Side-chain chemistry of an antibody interface with NrdR

The site addressed here on NrdR, a bacterial transcriptional repressor, posed a problem of mixed charge. Its strands carried arginines and glutamates close together, while the adjoining loops offered cysteines, a tyrosine and exposed backbone. A charged side chain on the binder, an antibody Fv, could therefore attract one target residue while repelling its neighbour.

Target sequence: MHCPYCSFEESKVIDSRLVTEGSEIRRRRECLKCGERWTTFEVGELVMPKIIKQDKSRVPFDETKSEKV

Starting Fv: VH: QVQLQESGPGLVKPSETLSLTCTVSGGSVSASGSRQGWIRQPPGKGLEWIGSIYSSGITHYNPSLKSRVTISVDTSKNQFSLKMNSMTAADTAVYYCARRDVSYEYEGGDLNRRIKVYWGQGTLVTVSS VL: QSALTQPPSVSGAPGQRVAISCTGSSAGNISWDNVHWYQQLPRTAPKLLIYGVDKRASGVPDRFSGSQSGTSASLVITGLQPEDEADYFCQSTDESLLAEVFGTGTKVTVL

Computed backbone of the complex, before any changes:
Amino acid sequence: MHCPYCSFEESKVIDSRLVTEGSEIRRRRECLKCGERWTTFEVGELVMPKIIKQDKSRVPFDETKSEKV
Amino acid sequence: QVQLQESGPGLVKPSETLSLTCTVSGGSVSASGSRQGWIRQPPGKGLEWIGSIYSSGITHYNPSLKSRVTISVDTSKNQFSLKMNSMTAADTAVYYCARRDVSYEYEGGDLNRRIKVYWGQGTLVTVSS
Amino acid sequence: QSALTQPPSVSGAPGQRVAISCTGSSAGNISWDNVHWYQQLPRTAPKLLIYGVDKRASGVPDRFSGSQSGTSASLVITGLQPEDEADYFCQSTDESLLAEVFGTGTKVTVL
């Protein structure tokens, strides 16, 4: 991941923790050139299932909307 | 060896804008392993970080000062600057420019971070009506 | 929030050990694994003494050492010398505000 402060391509992870009830990984990174630190969040990509309607349509299943509030 | 020198007025009237410049010698103001910044110290008091500027041009400011502070770089003169609007008596302080350099070295199979910090001599800015 | 509190002063006789605490709120977002210490002699600019909790800057005697635990950091001076009489500041970053924070400062007096 490129450093947001100097654009250098290499960083190291100095801390990792599960957050948001285990759905995200919070990482602290340190640039190996300028030494600046920042936080990244790693999330799973939620791929919406396609609902195949009769005949000719496909619509993504929206899992977040189907869970309601 | 990197050296920093502040320049600018020592006296500012209330409500006016402070403008200070830091001249860098012995190194580039735009070096990617470096960060430039401003710190102030009211007489007899502690250190207060004002803000920093990174080689990408990103700036971070003290939240209590952010609305009236701008830090910028002039690469052609190898300088960085502080502009602070709406000065009051509470802004009377010694103003320091500073630079932090980082490098990484392998020792015993481990990558070791080294930090050097350079400070100007400081310049007293008095805000007086 | 984001205050780094130090004792206003500490004192010791030559050759003694002094310790300076740097403490923050448990609810704060201070980078406790990246605490720095500065020494400021009278009428001079600060200079870097300790960085990254426990690494001595170039030319700093080994009687200066740093540590951290929880929401606290400490600077220890052993074998106190008259030239160690100065102000000492801890410094770190508030990760949520993206702001650098200095401690309130400690005056070390050599008796």

All structures and changes in binding were computational predictions, and none was measured experimentally. Antibody residues carry the prefix H: or L: for the heavy or light chain, target residues carry none, and numbering is sequential along each chain. Each trial was compared with the parent, the best design up to that point, and a substitution was carried forward only where stated.

(1) L:N34Y replaced a CDR-L1 asparagine that rested against the target's Arg37. The variant ranked lower than the parent. No reliable binding pose emerged, so the cause was uncertain, although an aromatic ring may have been too bulky for the space beside Arg37.

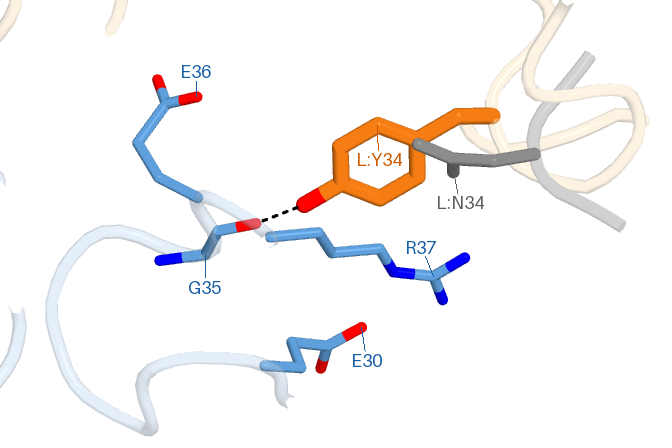
L:N34Y, with the old side chain in gray, the new one in orange and target residues Glu30, Gly35, Glu36 and Arg37 in blue. The close-ups each come from a single predicted structure, whose polar contacts are dashed; some don't hold up in repeat predictions, and the text doesn't count them.

(2) H:Y54S exchanged a CDR-H2 tyrosine, whose ring lay against Tyr5 and Glu36, for serine. This design ranked far lower and could not be placed on the target with confidence. Serine was probably too small to span the loop and strand that the ring had touched together.

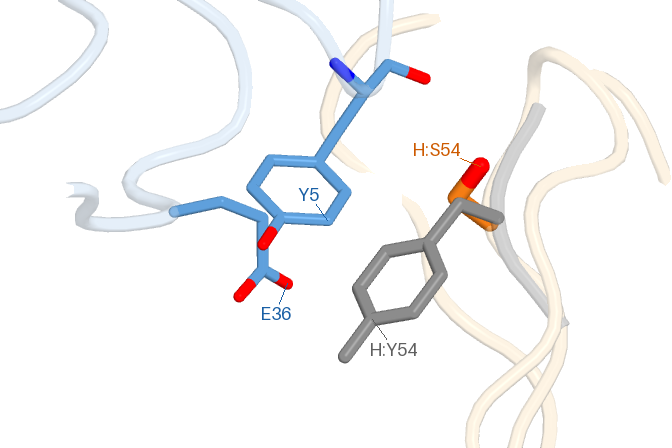
H:Y54S with target Tyr5 and Glu36, the variant superimposed on the parent's pose.

(3) In CDR-H3, H:Y104N altered a tyrosine that hydrogen-bonded to Glu30 and the Cys31 backbone and lay across Leu32, Lys33 and Gly35. The result was a lower rank, with no dependable pose. Asparagine can also form hydrogen bonds, but it presumably lacked the reach and broad surface of the ring.

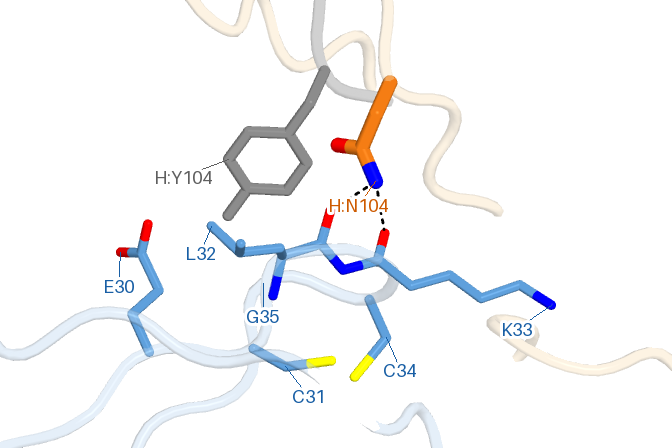
H:Y104N beside the target segment from Glu30 to Gly35.

(4) H:V102Q placed glutamine where a CDR-H3 valine had touched Cys34. It ranked below the parent, and the binding geometry was left unresolved. A longer, polar side chain may have fitted poorly where a compact, nonpolar one had met the cysteine.

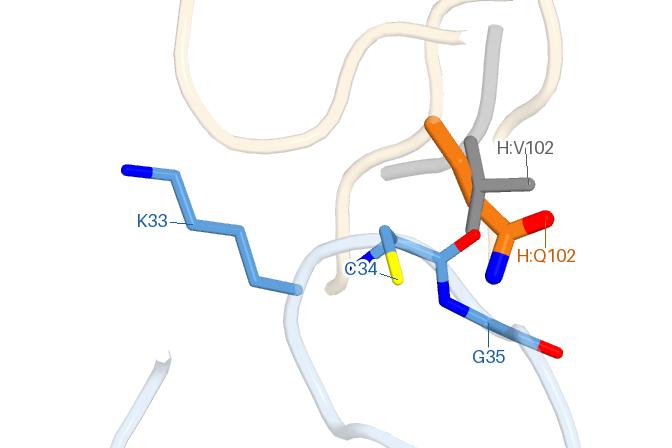
H:V102Q near target Lys33, Cys34 and Gly35.

(5) L:N34D converted the asparagine lying against Arg37 into aspartate, a charged residue of nearly the same shape. The variant ranked higher and became the parent. L:Asp34 still lay against Arg37, although it also sat near the like-charged Glu36. Elsewhere, H:Tyr54 gained contact with Cys6 and Cys34 and a hydrogen bond to Glu36, while H:Ser32 lost its hold on Lys33 and H:Arg35 its packing against Glu36. Attraction to Arg37 plausibly outweighed the repulsion, though the heavy-chain adjustments may also have contributed.

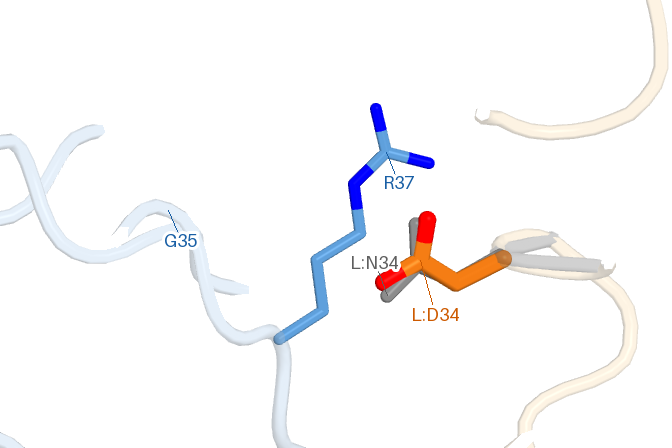
L:N34D with target Gly35 and Arg37, the earlier binder superimposed on the new pose.

(6) H:R113H changed a CDR-H3 arginine that formed a salt bridge with Glu30, hydrogen-bonded to the Gly35 backbone and packed against both, close to the positive Arg37. Histidine ranked lower. It touched and hydrogen-bonded to Glu30, but the salt bridge and the Gly35 contacts were gone. These losses apparently cost more than was gained by relieving the repulsion from Arg37.

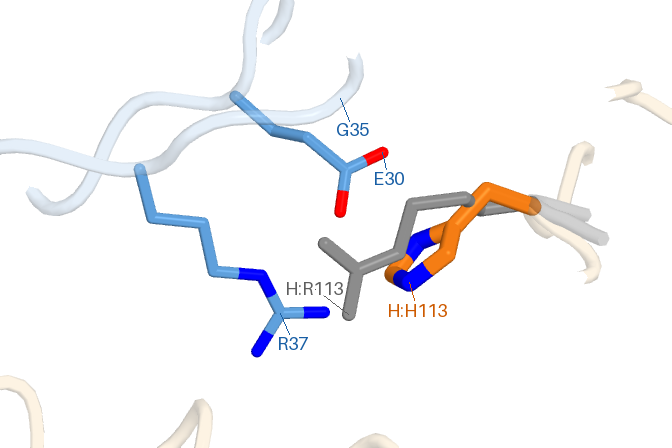
H:R113H among target Glu30, Gly35 and Arg37.

(7) L:E95D shortened a CDR-L3 glutamate that was paired with Arg28. The rank was essentially unchanged. Aspartate preserved the salt bridge, touched Trp38 and hydrogen-bonded to the Thr39 backbone, while L:Ser31 gained a hydrogen bond to Arg28. Either acid seemed able to serve Arg28, and the additional contacts brought no evident gain in predicted binding.

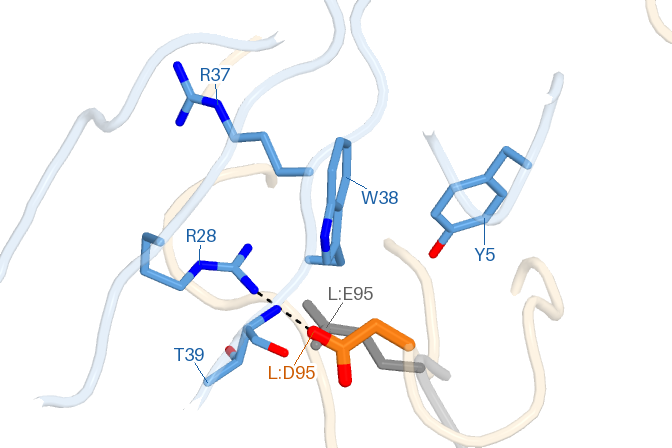
L:E95D with target Tyr5, Arg28, Arg37, Trp38 and Thr39.

(8) H:S32N enlarged a CDR-H1 serine that only grazed Lys33 in the parent. The two designs ranked about equally. Asparagine made fuller contact with Lys33, but leaning on a flexible lysine probably contributed little.

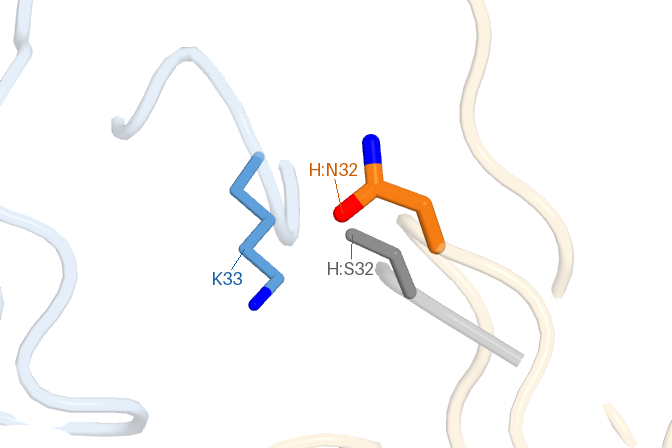
H:S32N next to target Lys33.

(9) L:D34T put threonine in place of the aspartate that lay against Arg37 and near Glu36. The substitution lowered the rank. Threonine scarcely reached Arg37, and the result suggested that a negative charge here was worth having despite the neighbouring glutamate.

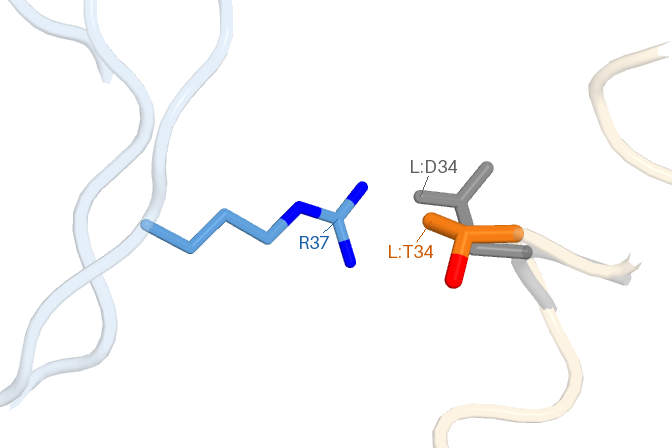
L:D34T with target Arg37, the parent superimposed on the new pose.

(10) L:D33N substituted an amide for a CDR-L1 carboxylate. The original aspartate formed salt bridges with Arg28 and Arg37, and its backbone hydrogen-bonded to Arg37. The variant ranked far below the parent. Asparagine held no persistent contact and the pose shifted, with H:Tyr54 losing its contact with Cys6 and its hydrogen bond to Glu36, and H:Ser56 its bond to the Cys6 backbone. Since the two side chains are similar in size, the charge most likely anchored the antibody's orientation.

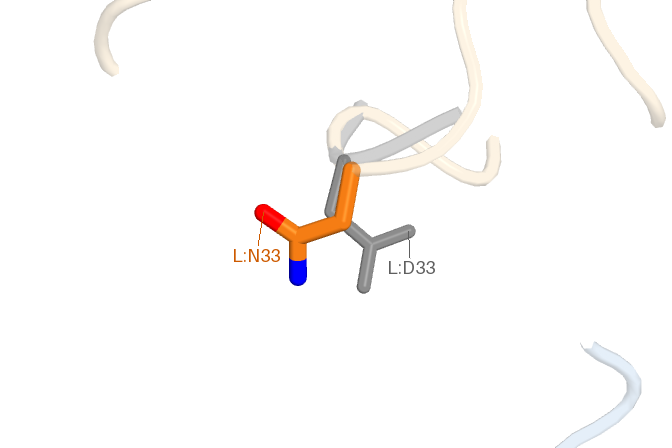
L:D33N, the parent superimposed on the new pose, with no target residue near enough to be drawn.

(11) L:E100Q neutralised a CDR-L3 glutamate that had no persistent contact with the target. This design ranked higher and was adopted as the parent, now carrying L:N34D + L:E100Q. Glutamine made no lasting contact either, so the contacts did not explain the gain. A longer-range electrostatic effect or a change in loop conformation remained possible.

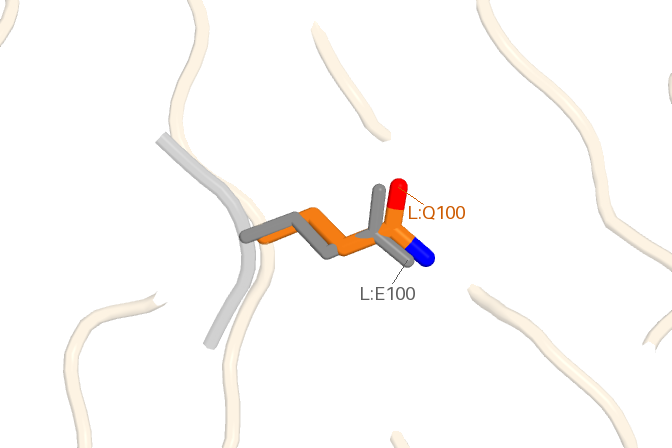
L:E100Q, with no target residue close enough to appear.

(12) L:D33N was applied to the new parent, in which the aspartate still bridged Arg28 and Arg37. It again ranked far lower, this time without a credible pose. The apparent need for a carboxylate between these arginines thus held in both backgrounds.

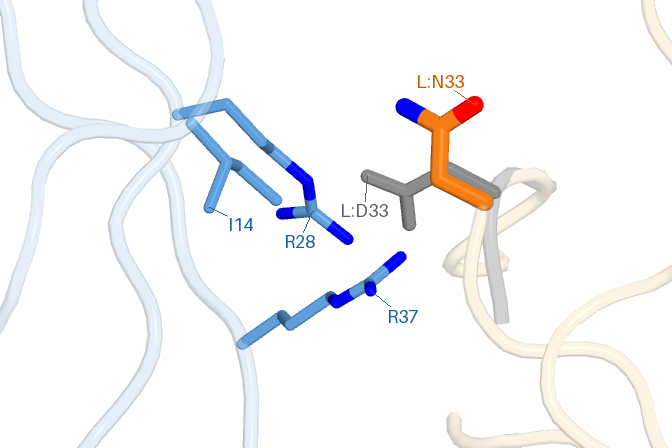
L:D33N with target Ile14, Arg28 and Arg37, the variant superimposed on the parent's pose.

(13) H:D110S replaced a CDR-H3 aspartate that formed a salt bridge with Lys12. The variant ranked roughly level with the parent, although serine kept no stable contact. The ion pair may have been exposed to water, where such pairs often yield little net benefit.

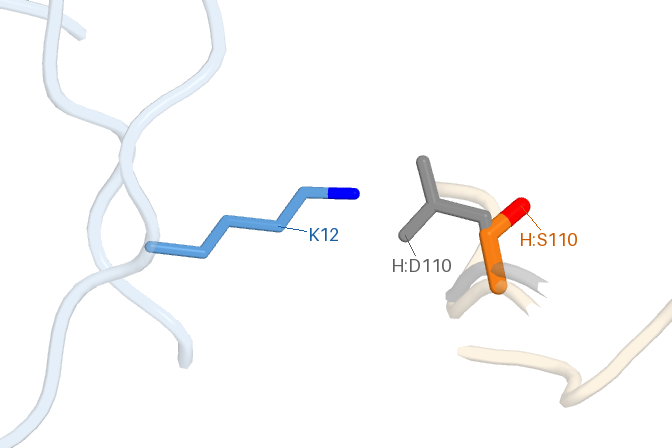
H:D110S beside target Lys12.

(14) H:R113T introduced threonine for the arginine that engaged Glu30 and Gly35. A lower rank followed. Threonine retained only a hydrogen bond to Glu30, and H:Tyr104 ceased to pack against that residue, although L:Asp33 gained packing against Arg37. As with histidine, a hydrogen bond seemed an inadequate replacement for the salt bridge and backbone contact together.

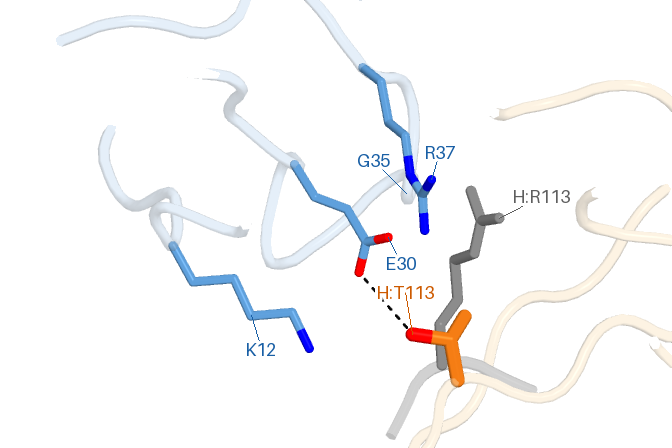
H:R113T with target Lys12, Glu30, Gly35 and Arg37.

(15) H:R113K exchanged the same arginine, with its bonds to Glu30 and Gly35, for another positive residue. Lysine ranked far lower than the parent. It kept the Glu30 salt bridge and the unfavourable proximity to Arg37, but lost the Gly35 contacts and the packing against Glu30. H:Tyr54 gave up the contacts it had gained in trial 5, while H:Ser32 returned to Lys33 and H:Ser56 formed a backbone hydrogen bond with Tyr5. Charge alone was evidently insufficient. Lysine may have incurred the repulsion without the compensation offered by arginine's flat guanidinium group, which can donate hydrogen bonds in several directions.

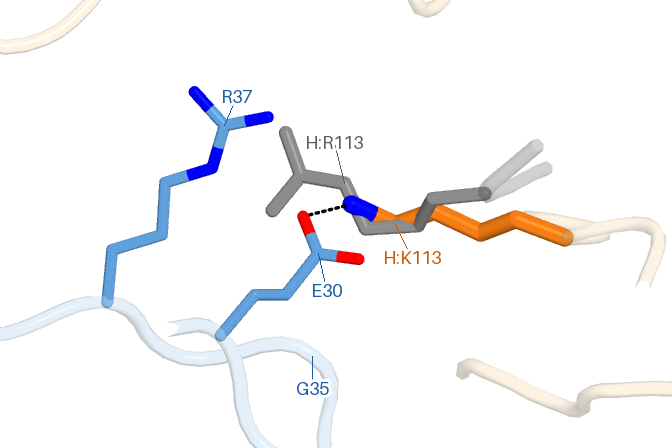
H:R113K among target Glu30, Gly35 and Arg37.

(16) H:Y106E placed an acid at a CDR-H3 tyrosine that had no stable contact with the target. The rank hardly moved. Glutamate likewise found no lasting partner, consistent with a position outside the interface.

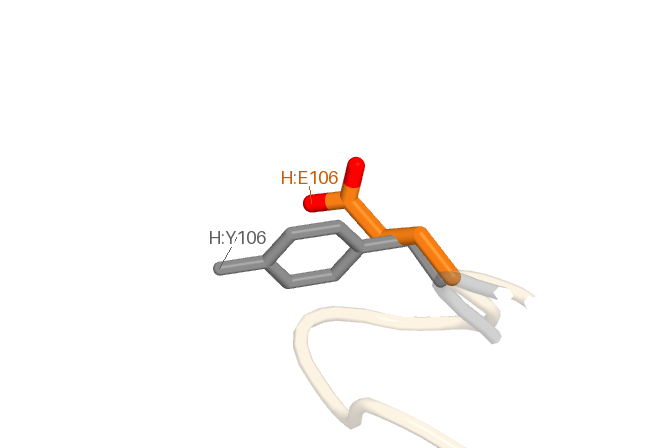
H:Y106E, with no target residue within drawing range.

(17) L:D34T was repeated with L:E100Q present, again replacing the aspartate beside Arg37 and Glu36. Here it ranked far lower. Threonine did pack against Arg37, which suggested that contact without negative charge was not enough. The contacts did not explain why the penalty exceeded that in trial 9.

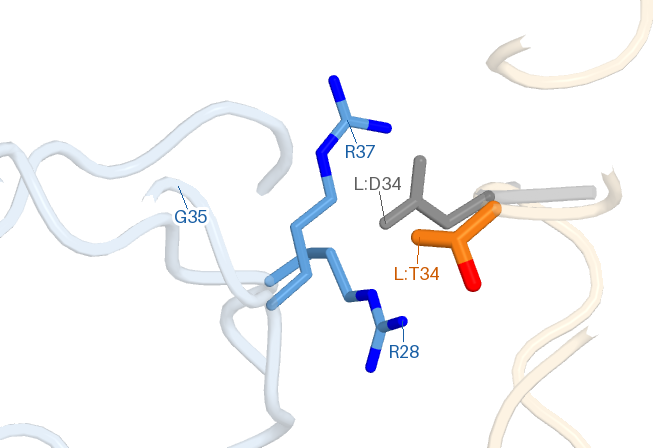
L:D34T near target Arg28, Gly35 and Arg37.

(18) H:R100F substituted phenylalanine for a CDR-H3 arginine that paired with Glu36 and hydrogen-bonded to the Cys34 backbone. The design ranked far below the parent. The ring established no persistent contact, presumably because it could offer neither a charge to the glutamate nor a hydrogen bond to the backbone.

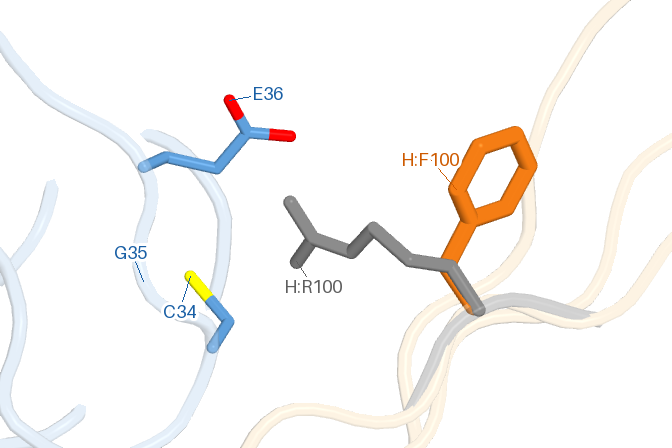
H:R100F with target Cys34, Gly35 and Glu36.

The best design overall carried L:N34D + L:E100Q. It ranked far higher than the starting Fv, and its interface was predicted with moderate confidence.

Final Fv: VH: QVQLQESGPGLVKPSETLSLTCTVSGGSVSASGSRQGWIRQPPGKGLEWIGSIYSSGITHYNPSLKSRVTISVDTSKNQFSLKMNSMTAADTAVYYCARRDVSYEYEGGDLNRRIKVYWGQGTLVTVSS VL: QSALTQPPSVSGAPGQRVAISCTGSSAGNISWDDVHWYQQLPRTAPKLLIYGVDKRASGVPDRFSGSQSGTSASLVITGLQPEDEADYFCQSTDESLLAQVFGTGTKVTVL

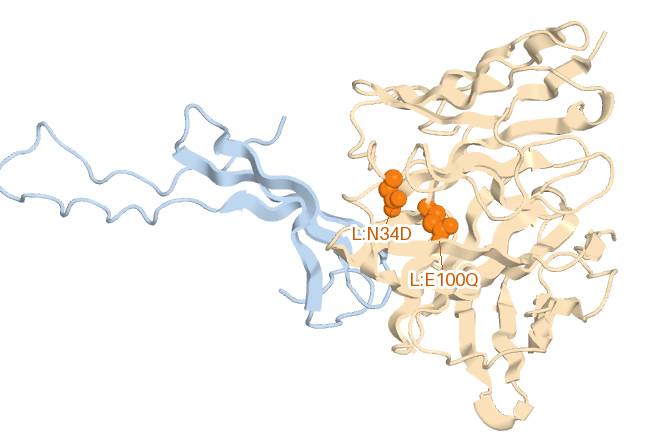
The final complex, with the target in pale blue, the antibody in pale orange and the side chains changed by L:N34D + L:E100Q as orange spheres.

Taken together, the predictions favoured a binder that matched the site's charges locally, with light-chain acids facing Arg28 and Arg37 and heavy-chain arginines facing Glu30 and Glu36. On the light chain, this meant carboxylates at L:Asp33 and L:Asp34, with either acid acceptable at L:Glu95. Negative charge was not favoured everywhere, since neutral L:Gln100 was preferred to glutamate at a position with no persistent target contact. On the heavy chain, H:Arg100 and H:Arg113 each combined a salt bridge with a hydrogen bond to the target's backbone. Around these charges, the predictions favoured the aromatic rings of H:Tyr54 and H:Tyr104 and the compact H:Val102 against the cysteine-bearing loops, although each was compared with only one alternative.

The changes to avoid were neutralising either CDR-L1 aspartate, placing a bulky ring at L:Asp34, shrinking either contact tyrosine, lengthening H:Val102 into a polar residue, and replacing H:Arg100 with a nonpolar ring or H:Arg113 even with lysine. The substitutions tried at H:Ser32, H:Tyr106 and H:Asp110 left predicted binding about the same, making these the likeliest positions to tolerate variation.